# Nanobody replacements against a Streptomyces BsuPI domain protein

The target was the intracellular proteinase inhibitor BsuPI domain-containing protein from Streptomyces, possibly a single domain of it.

Target sequence: MKLSLRSVRNNYSPGQTPAFELTARNTSKSDCEIDLGPKRAVLTITPAEGDDAYWSSDDCVEGAGSLRYRVAAGSGITYTVKWDRGPSAPECGTPPAGSAKAGTYLVEAKAAGFEKVRTSFVLKSD

Starting nanobody (numbered sequentially): EVQLVESGGGLVQPGGSLTLSCAASGSVSSSKIMAWYRQAPGKKRELVAGIPGNGNMVYADSVKGRFTISRDNAKNSVYLQMNSLRAEDTAVYYCAVLSDYLDEADHWGQGTLVTVSS

Structure prediction before any mutation:
Amino acid sequence: MKLSLRSVRNNYSPGQTPAFELTARNTSKSDCEIDLGPKRAVLTITPAEGDDAYWSSDDCVEGAGSLRYRVAAGSGITYTVKWDRGPSAPECGTPPAGSAKAGTYLVEAKAAGFEKVRTSFVLKSD
Amino acid sequence: EVQLVESGGGLVQPGGSLTLSCAASGSVSSSKIMAWYRQAPGKKRELVAGIPGNGNMVYADSVKGRFTISRDNAKNSVYLQMNSLRAEDTAVYYCAVLSDYLDEADHWGQGTLVTVSS
Repeated sequence: MKLSLRSVRNNYSPGQTPAFELTARNTSKSDCEIDLGPKRAVLTITPAEGDDAYWSSDDCVEGAGSLRYRVAAGSGITYTVKWDRGPSAPECGTPPAGSAKAGTYLVEAKAAGFEKVRTSFVLKSD
Repeated sequence: EVQLVESGGGLVQPGGSLTLSCAASGSVSSSKIMAWYRQAPGKKRELVAGIPGNGNMVYADSVKGRFTISRDNAKNSVYLQMNSLRAEDTAVYYCAVLSDYLDEADHWGQGTLVTVSS
């Protein structure tokens, strides 16, 4: 199984919802299972000029944290995550007010048994 | 008991489009996944696309970029917009409600046939 991560757009205008595609491809000869749920394949969004994550998919999960998929040999699936530009805080804590400023960001995905994958995107100003 | 009714299947030329609809007879919890599966003759049933109540969608590689799943919770319905159809998309398409993609589905529809042929 190999993971890759892609931002749907390189640049997002203020009215566009940022979306990210996490693709799992089964390069083996057997069917494989993978868990792409928000607590198992954790996505983080970090401003390019900062060290701290602005948003994390595992901070406040509104459904199952685990979503298991069967991926047939030689096949793949793509999981799409939309982000409302808001910050998050661990364990559904109260995050800072406001939404993400214009600028460059990194989105990273970390899942057990895989190398971390990441890509960048831009939020354009009004 | 929830029943699922698919519609929108038919015969279409390669490169064409169809929209599949699936209506549930009752309320479907936002914690449940609504999904489309398909089965071509002689093949295993395979996931096409799924959409949980939180809207984080999944697509099979073979349809990504061509098919779009959407969900209307107020109408207890899920839709599949199929564009750029190919001969290999020919199958019976089934609507399903499930808790996890590996678990047995809570409900299956009867299926709607899509045939892509010139």

All structures and outcomes came from a model's predictions, not from measurements.

## CDR2 and the target strand around Tyr79

In step 1, Ile33→Val + Val58→Lys + Tyr59→Arg, in CDR1 and CDR2, made the nanobody far less likely to bind, by the model. Ile33 had rested on target Leu67, Val58 had touched target Tyr69 and Ile77, and the Tyr59 backbone had paired with target Thr78. The variant could not be placed reliably, perhaps because a charged lysine suited that hydrophobic patch poorly.

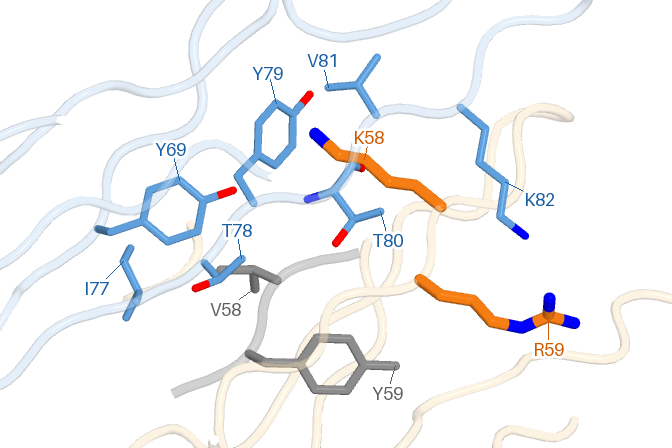
Val58→Lys + Tyr59→Arg laid onto the earlier pose, with old side chains gray, new ones orange and target residues, including Tyr69, Ile77 and Thr78, blue. Throughout, dashed lines are the polar contacts of just the one model drawn; a bond that most other predictions lack is treated as absent in the text.

Step 2, Asn54→Gly + Gly55→Gln + Asn56→Asp in CDR2, raised predicted affinity and became the running best. Gln55 reached target Lys82, while Asp56 kept the packing against target Tyr79 and Val81 and added a hydrogen bond to Tyr79. Position 54 made no lasting contact before or after.

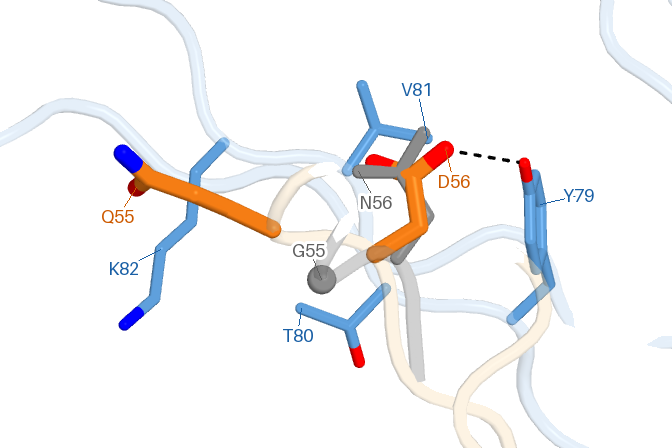
Gly55→Gln + Asn56→Asp beside target Tyr79, Val81 and Lys82.

Asp56→Met + Met57→Thr, in step 3, was predicted to destabilize the complex greatly. Met56 still touched target Tyr79 but lost the hydrogen bond and the contact with target Val81, a plausible cost. Thr57 preserved the backbone pairing with target Thr80.

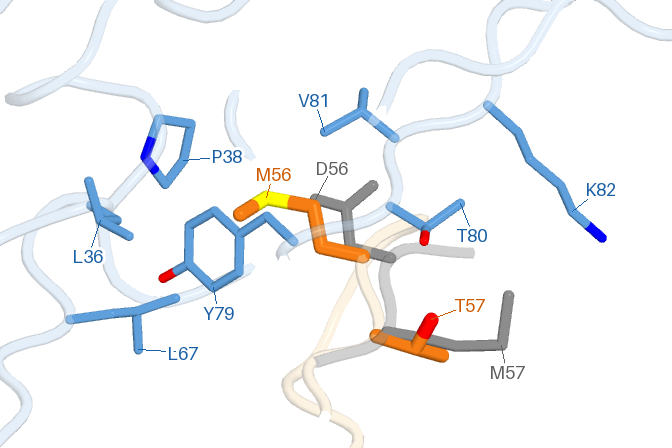
Asp56→Met + Met57→Thr near target Tyr79, Thr80 and Val81.

Step 4 tried Gln55→Ile + Asp56→Gly, and predicted affinity was lower. Position 55 traded target Lys82 for Trp55 and Val81, but Gly56, lacking a side chain, only grazed the strand. The new hydrophobic contacts apparently did not compensate.

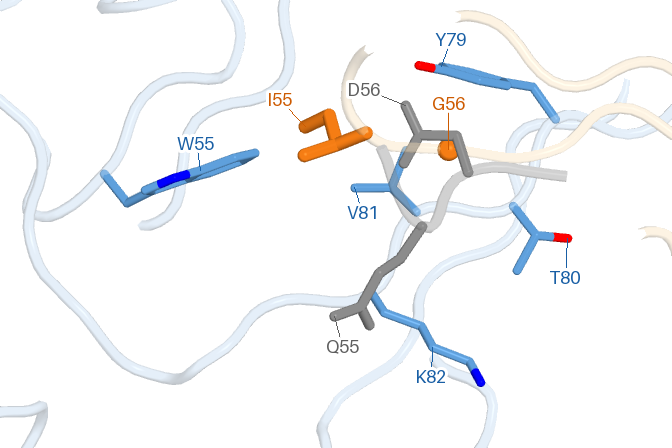
Gln55→Ile + Asp56→Gly with target Trp55, Tyr79 and Val81.

In step 5, Asp56→Val + Tyr101→Met + Leu102→Gln, spanning CDR2 and CDR3, was expected to hurt. Val56 lost the hydrogen bond to target Tyr79, and Met101 the backbone bond to target Arg68. Gln102 hydrogen-bonded to target Glu33 but gave up leucine's packing against target Tyr69 and Arg70. Any of these losses could have mattered.

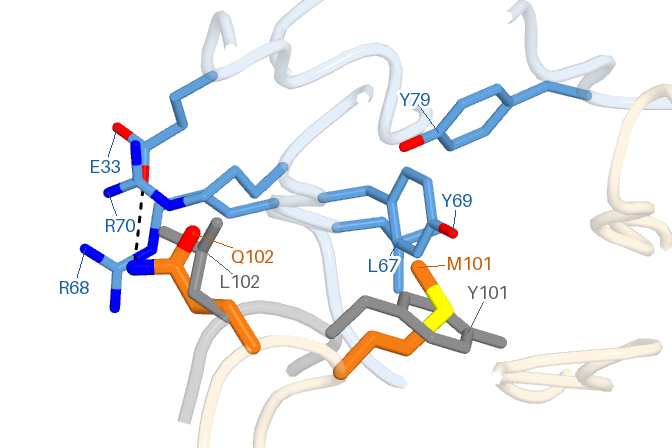
Tyr101→Met + Leu102→Gln near target Glu33, Arg68 and Tyr69.

With Gln55→Gly + Asp56→Asn, the step 6 variant was predicted to bind more weakly. Position 55 left target Lys82, and Asn56 bonded to that residue's backbone instead of target Tyr79. Only Gly54 remained from step 2, suggesting that the pair at 55 and 56 had contributed to that gain.

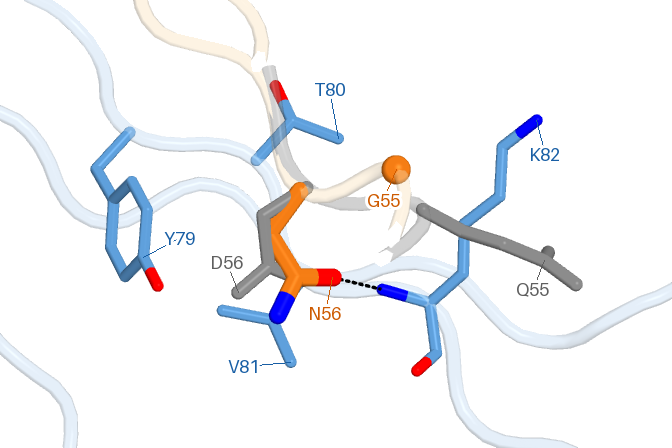
Gln55→Gly + Asp56→Asn beside target Tyr79 and Lys82.

## CDR2 and the target loops around Pro38 and Glu62

Step 7, Pro52→Tyr + Asp56→Tyr in CDR2, was predicted to stabilize the complex and became the running best. Pro52 had touched target Leu67 and Tyr79; the longer Tyr52 kept Leu67 and hydrogen-bonded to the backbone of target Glu62 and Gly65. Tyr56 lost aspartate's hydrogen bond but spread its ring across target Pro38, Tyr79 and Val81. Binder Ser30 and Ser31 also engaged target Glu62, and the Gln55 backbone paired with target Lys82. Neither tyrosine was tested alone.

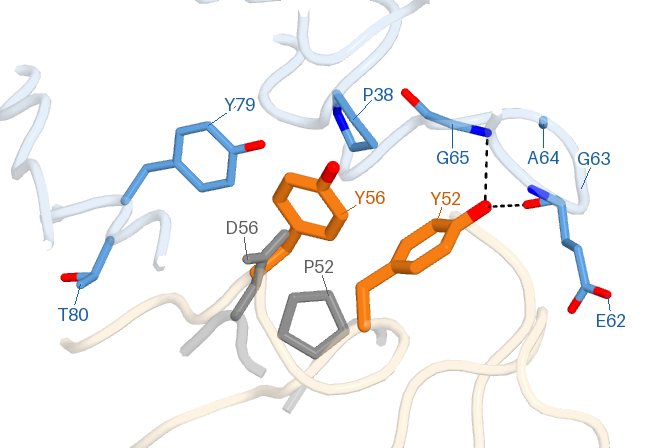
Pro52→Tyr + Asp56→Tyr among target Pro38, Glu62, Gly65 and Tyr79.

Predicted affinity was much lower after Tyr56→Gln + Met57→Phe in step 8. Gln56 hydrogen-bonded to target Tyr79 but no longer covered Pro38 or Val81, while Phe57 kept methionine's contacts. A polar bond seemed a poor substitute for broad packing, although bonds to target Glu62 and Gly65 were also lost elsewhere.

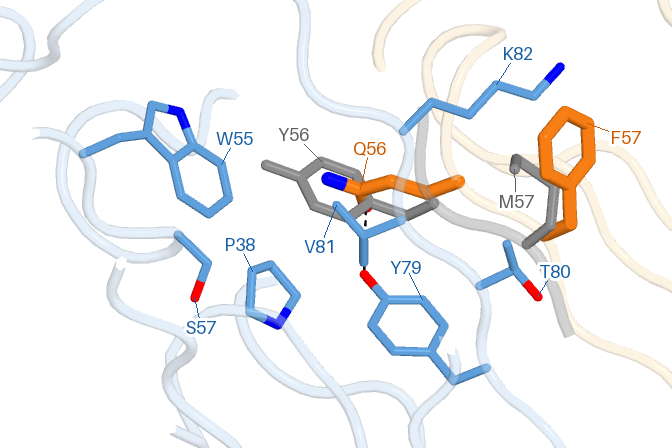
Tyr56→Gln + Met57→Phe near target Pro38, Tyr79 and Thr80.

Step 9, Ile33→Leu + Gln55→Tyr, was expected to hurt considerably. Leu33 still met target Leu67, and Tyr55 kept the backbone pairing with target Lys82, but glutamine's side-chain bond to that residue disappeared. Binder Tyr52 also let go of target Gly65, so the replacements may have disturbed the neighboring fit.

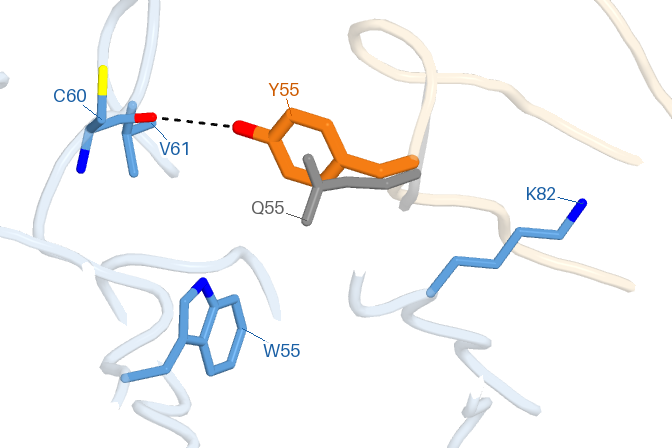
Gln55→Tyr with target Trp55, Val61 and Lys82.

Tyr52→Met + Val58→Asn + Leu102→Asp left the step 10 variant far less likely to bind, by the model. Met52 lay against target Pro38 and Leu67 without tyrosine's hydrogen bonds. Asn58 exchanged target Ile77 and Tyr79 for Tyr69, and Asp102 lost leucine's hold on target Leu67 through Tyr69. Polar side chains probably fitted these two hydrophobic sites poorly.

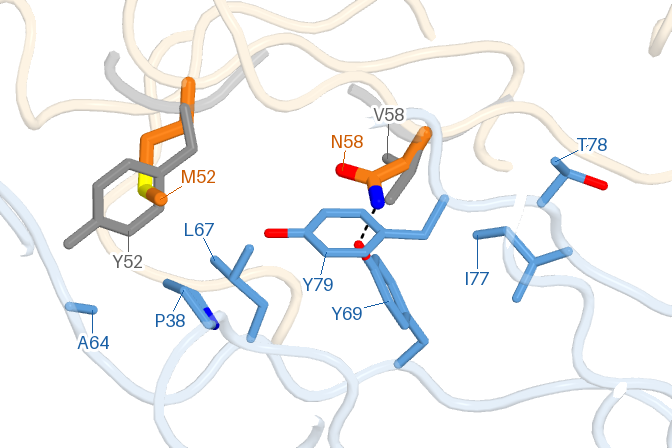
Tyr52→Met + Val58→Asn near target Pro38, Leu67, Tyr69 and Ile77.

In step 11, Tyr56→Val + Met57→Arg was predicted to destabilize the complex severely. No dependable pose emerged, so the cause was uncertain. Valine removed the ring covering target Pro38, Tyr79 and Val81, and arginine put a positive charge where methionine had touched target Lys82.

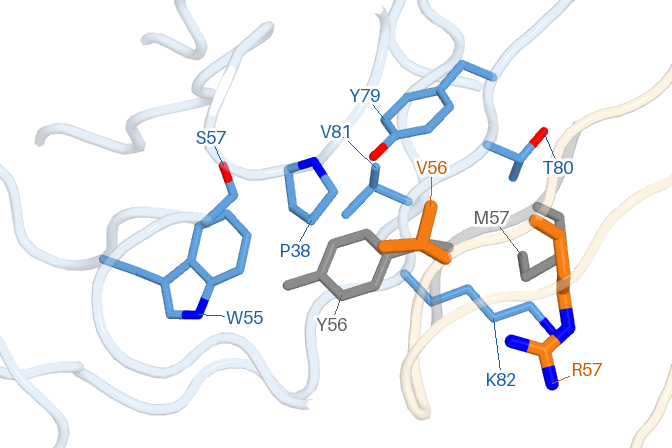
Tyr56→Val + Met57→Arg with target Pro38, Tyr79 and Lys82.

## CDR3, CDR2 and the target surface around Arg68

Step 12, Met57→Leu + Tyr101→Trp, left predicted affinity about the same and was not kept. Leu57 retained the backbone bond to target Thr80. Trp101 stayed on target Arg68, added Leu67 and Tyr69, and bonded to target Tyr79 instead of Arg70. Lost hydrogen bonds to target Glu62 may have offset the extra packing.

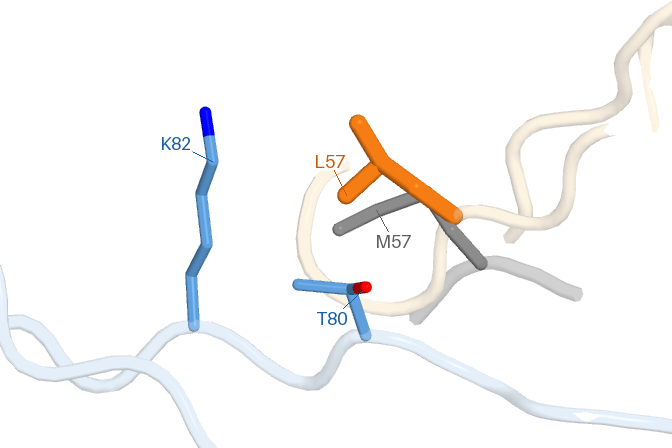
Met57→Leu beside target Thr80 and Lys82.

With Ser31→Lys + Tyr52→Asp, in CDR1 and CDR2, the step 13 variant was predicted to bind much more weakly. Despite its complementary charge, Lys31 merely brushed target Glu62, where serine had packed. Asp52 touched only target Gly63, perhaps being too short to replace tyrosine's bonds and disfavored near the acidic Glu62.

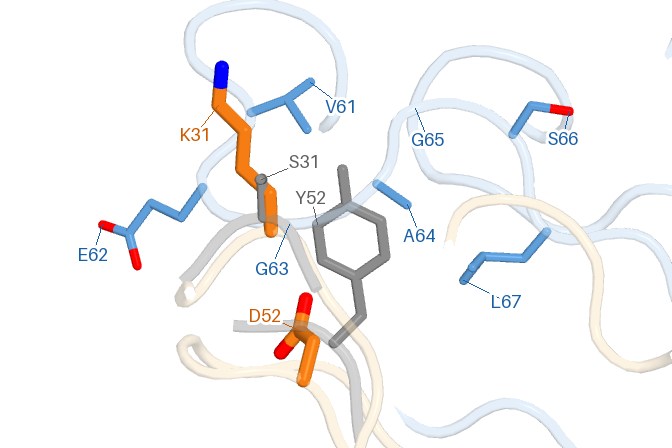
Ser31→Lys + Tyr52→Asp along target Val61 to Leu67.

Tyr52→Phe + Tyr101→Lys lowered predicted affinity in step 14. Phe52 packed against target Pro38 and Leu67 but, lacking the hydroxyl, made no bonds to target Glu62 or Gly65. Lys101 lost the bond to target Arg70 and set a like charge beside target Arg68. Either replacement could have been responsible.

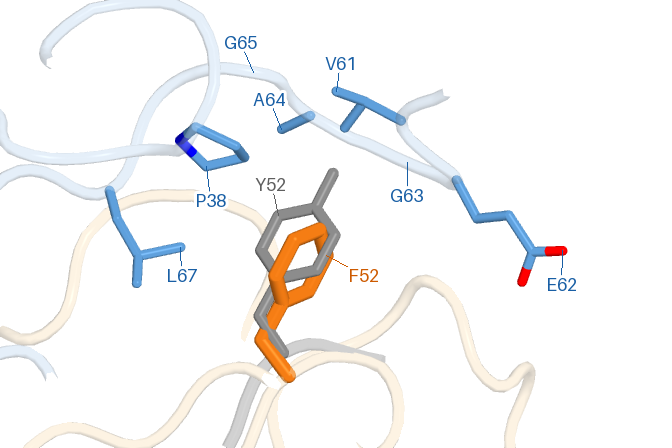
Tyr52→Phe near target Pro38, Glu62, Gly65 and Leu67.

Step 15 combined Tyr52→Leu + Tyr56→Gly + Ser99→Gly and was expected to hurt greatly. The model found no reliable arrangement. Since Ser99 in CDR3 had made no stable contact, removing both tyrosines from the target surface seemed the likelier cause.

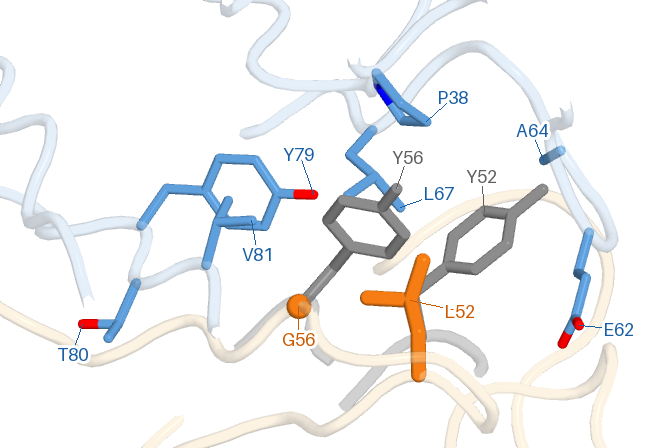
Tyr52→Leu + Tyr56→Gly with target Pro38, Glu62 and Tyr79.

In step 16, Ser99→Asp + Asp103→Gly in CDR3 gave a nanobody predicted to bind more tightly, which became the running best. Asp99 lightly touched target Ser66, and binder Asp100 now packed there, while Gly103 gave up a salt bridge to target Arg70. These contacts did not clearly explain the gain.

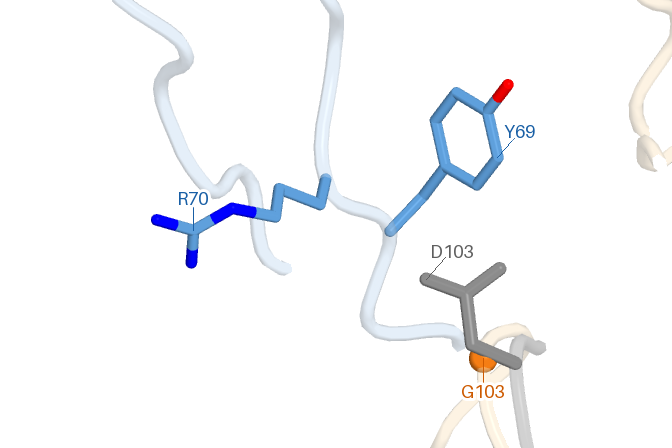
Asp103→Gly beside target Tyr69 and Arg70.

After Gln55→Ile + Tyr56→Gly in CDR2, in step 17, predicted affinity was far lower. Ile55 kept only the backbone pairing with target Lys82, and Gly56 lost the packing across target Pro38, Tyr79 and Val81. The same pair of residues had cost less in step 4, possibly because there was then no ring to lose.

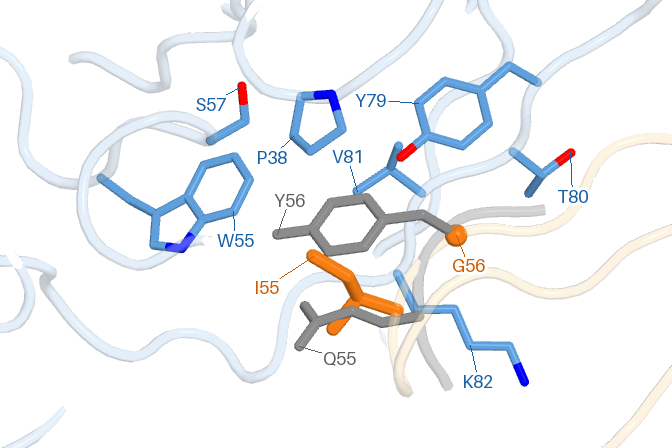
Gln55→Ile + Tyr56→Gly near target Pro38, Tyr79, Val81 and Lys82.

## The whole interface

The best design came from step 16 and was predicted to bind far more tightly than the start. It carried Pro52→Tyr + Asn54→Gly + Gly55→Gln + Asn56→Tyr + Ser99→Asp + Asp103→Gly.

Final sequence: EVQLVESGGGLVQPGGSLTLSCAASGSVSSSKIMAWYRQAPGKKRELVAGIYGGQYMVYADSVKGRFTISRDNAKNSVYLQMNSLRAEDTAVYYCAVLDDYLGEADHWGQGTLVTVSS

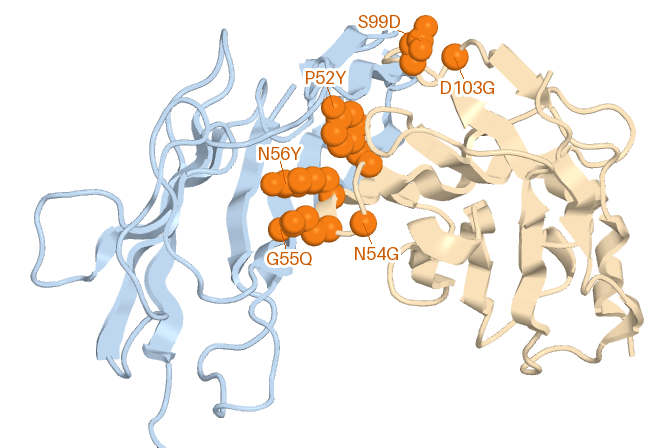
The final complex, with the target pale blue, the binder pale orange and side chains that differ from the start as orange spheres.

The predictions favored a binder that paired its backbone with the target's strands: positions 55, 57 and 59 with target Lys82, Thr80 and Thr78, and positions 100 and 102 with target Arg68. Binder Asp61, Lys64 and Asp100, never varied, added salt bridges to target Arg25, Glu21 and Arg68.

The preferred binder side chains were tyrosine at 52 to pack and hydrogen-bond, tyrosine at 56 for broad packing, and glutamine at 55 to bond to the target backbone. Hydrophobic residues at 33, 57, 58 and 102, an aromatic at 101, and Asp99 together with Gly103 completed the favored set. The predictions disfavored variants that removed either of the tyrosines at 52 and 56, made 58 or 102 polar, or placed positive charge at 57 or 101, although each of these was tried only alongside other replacements.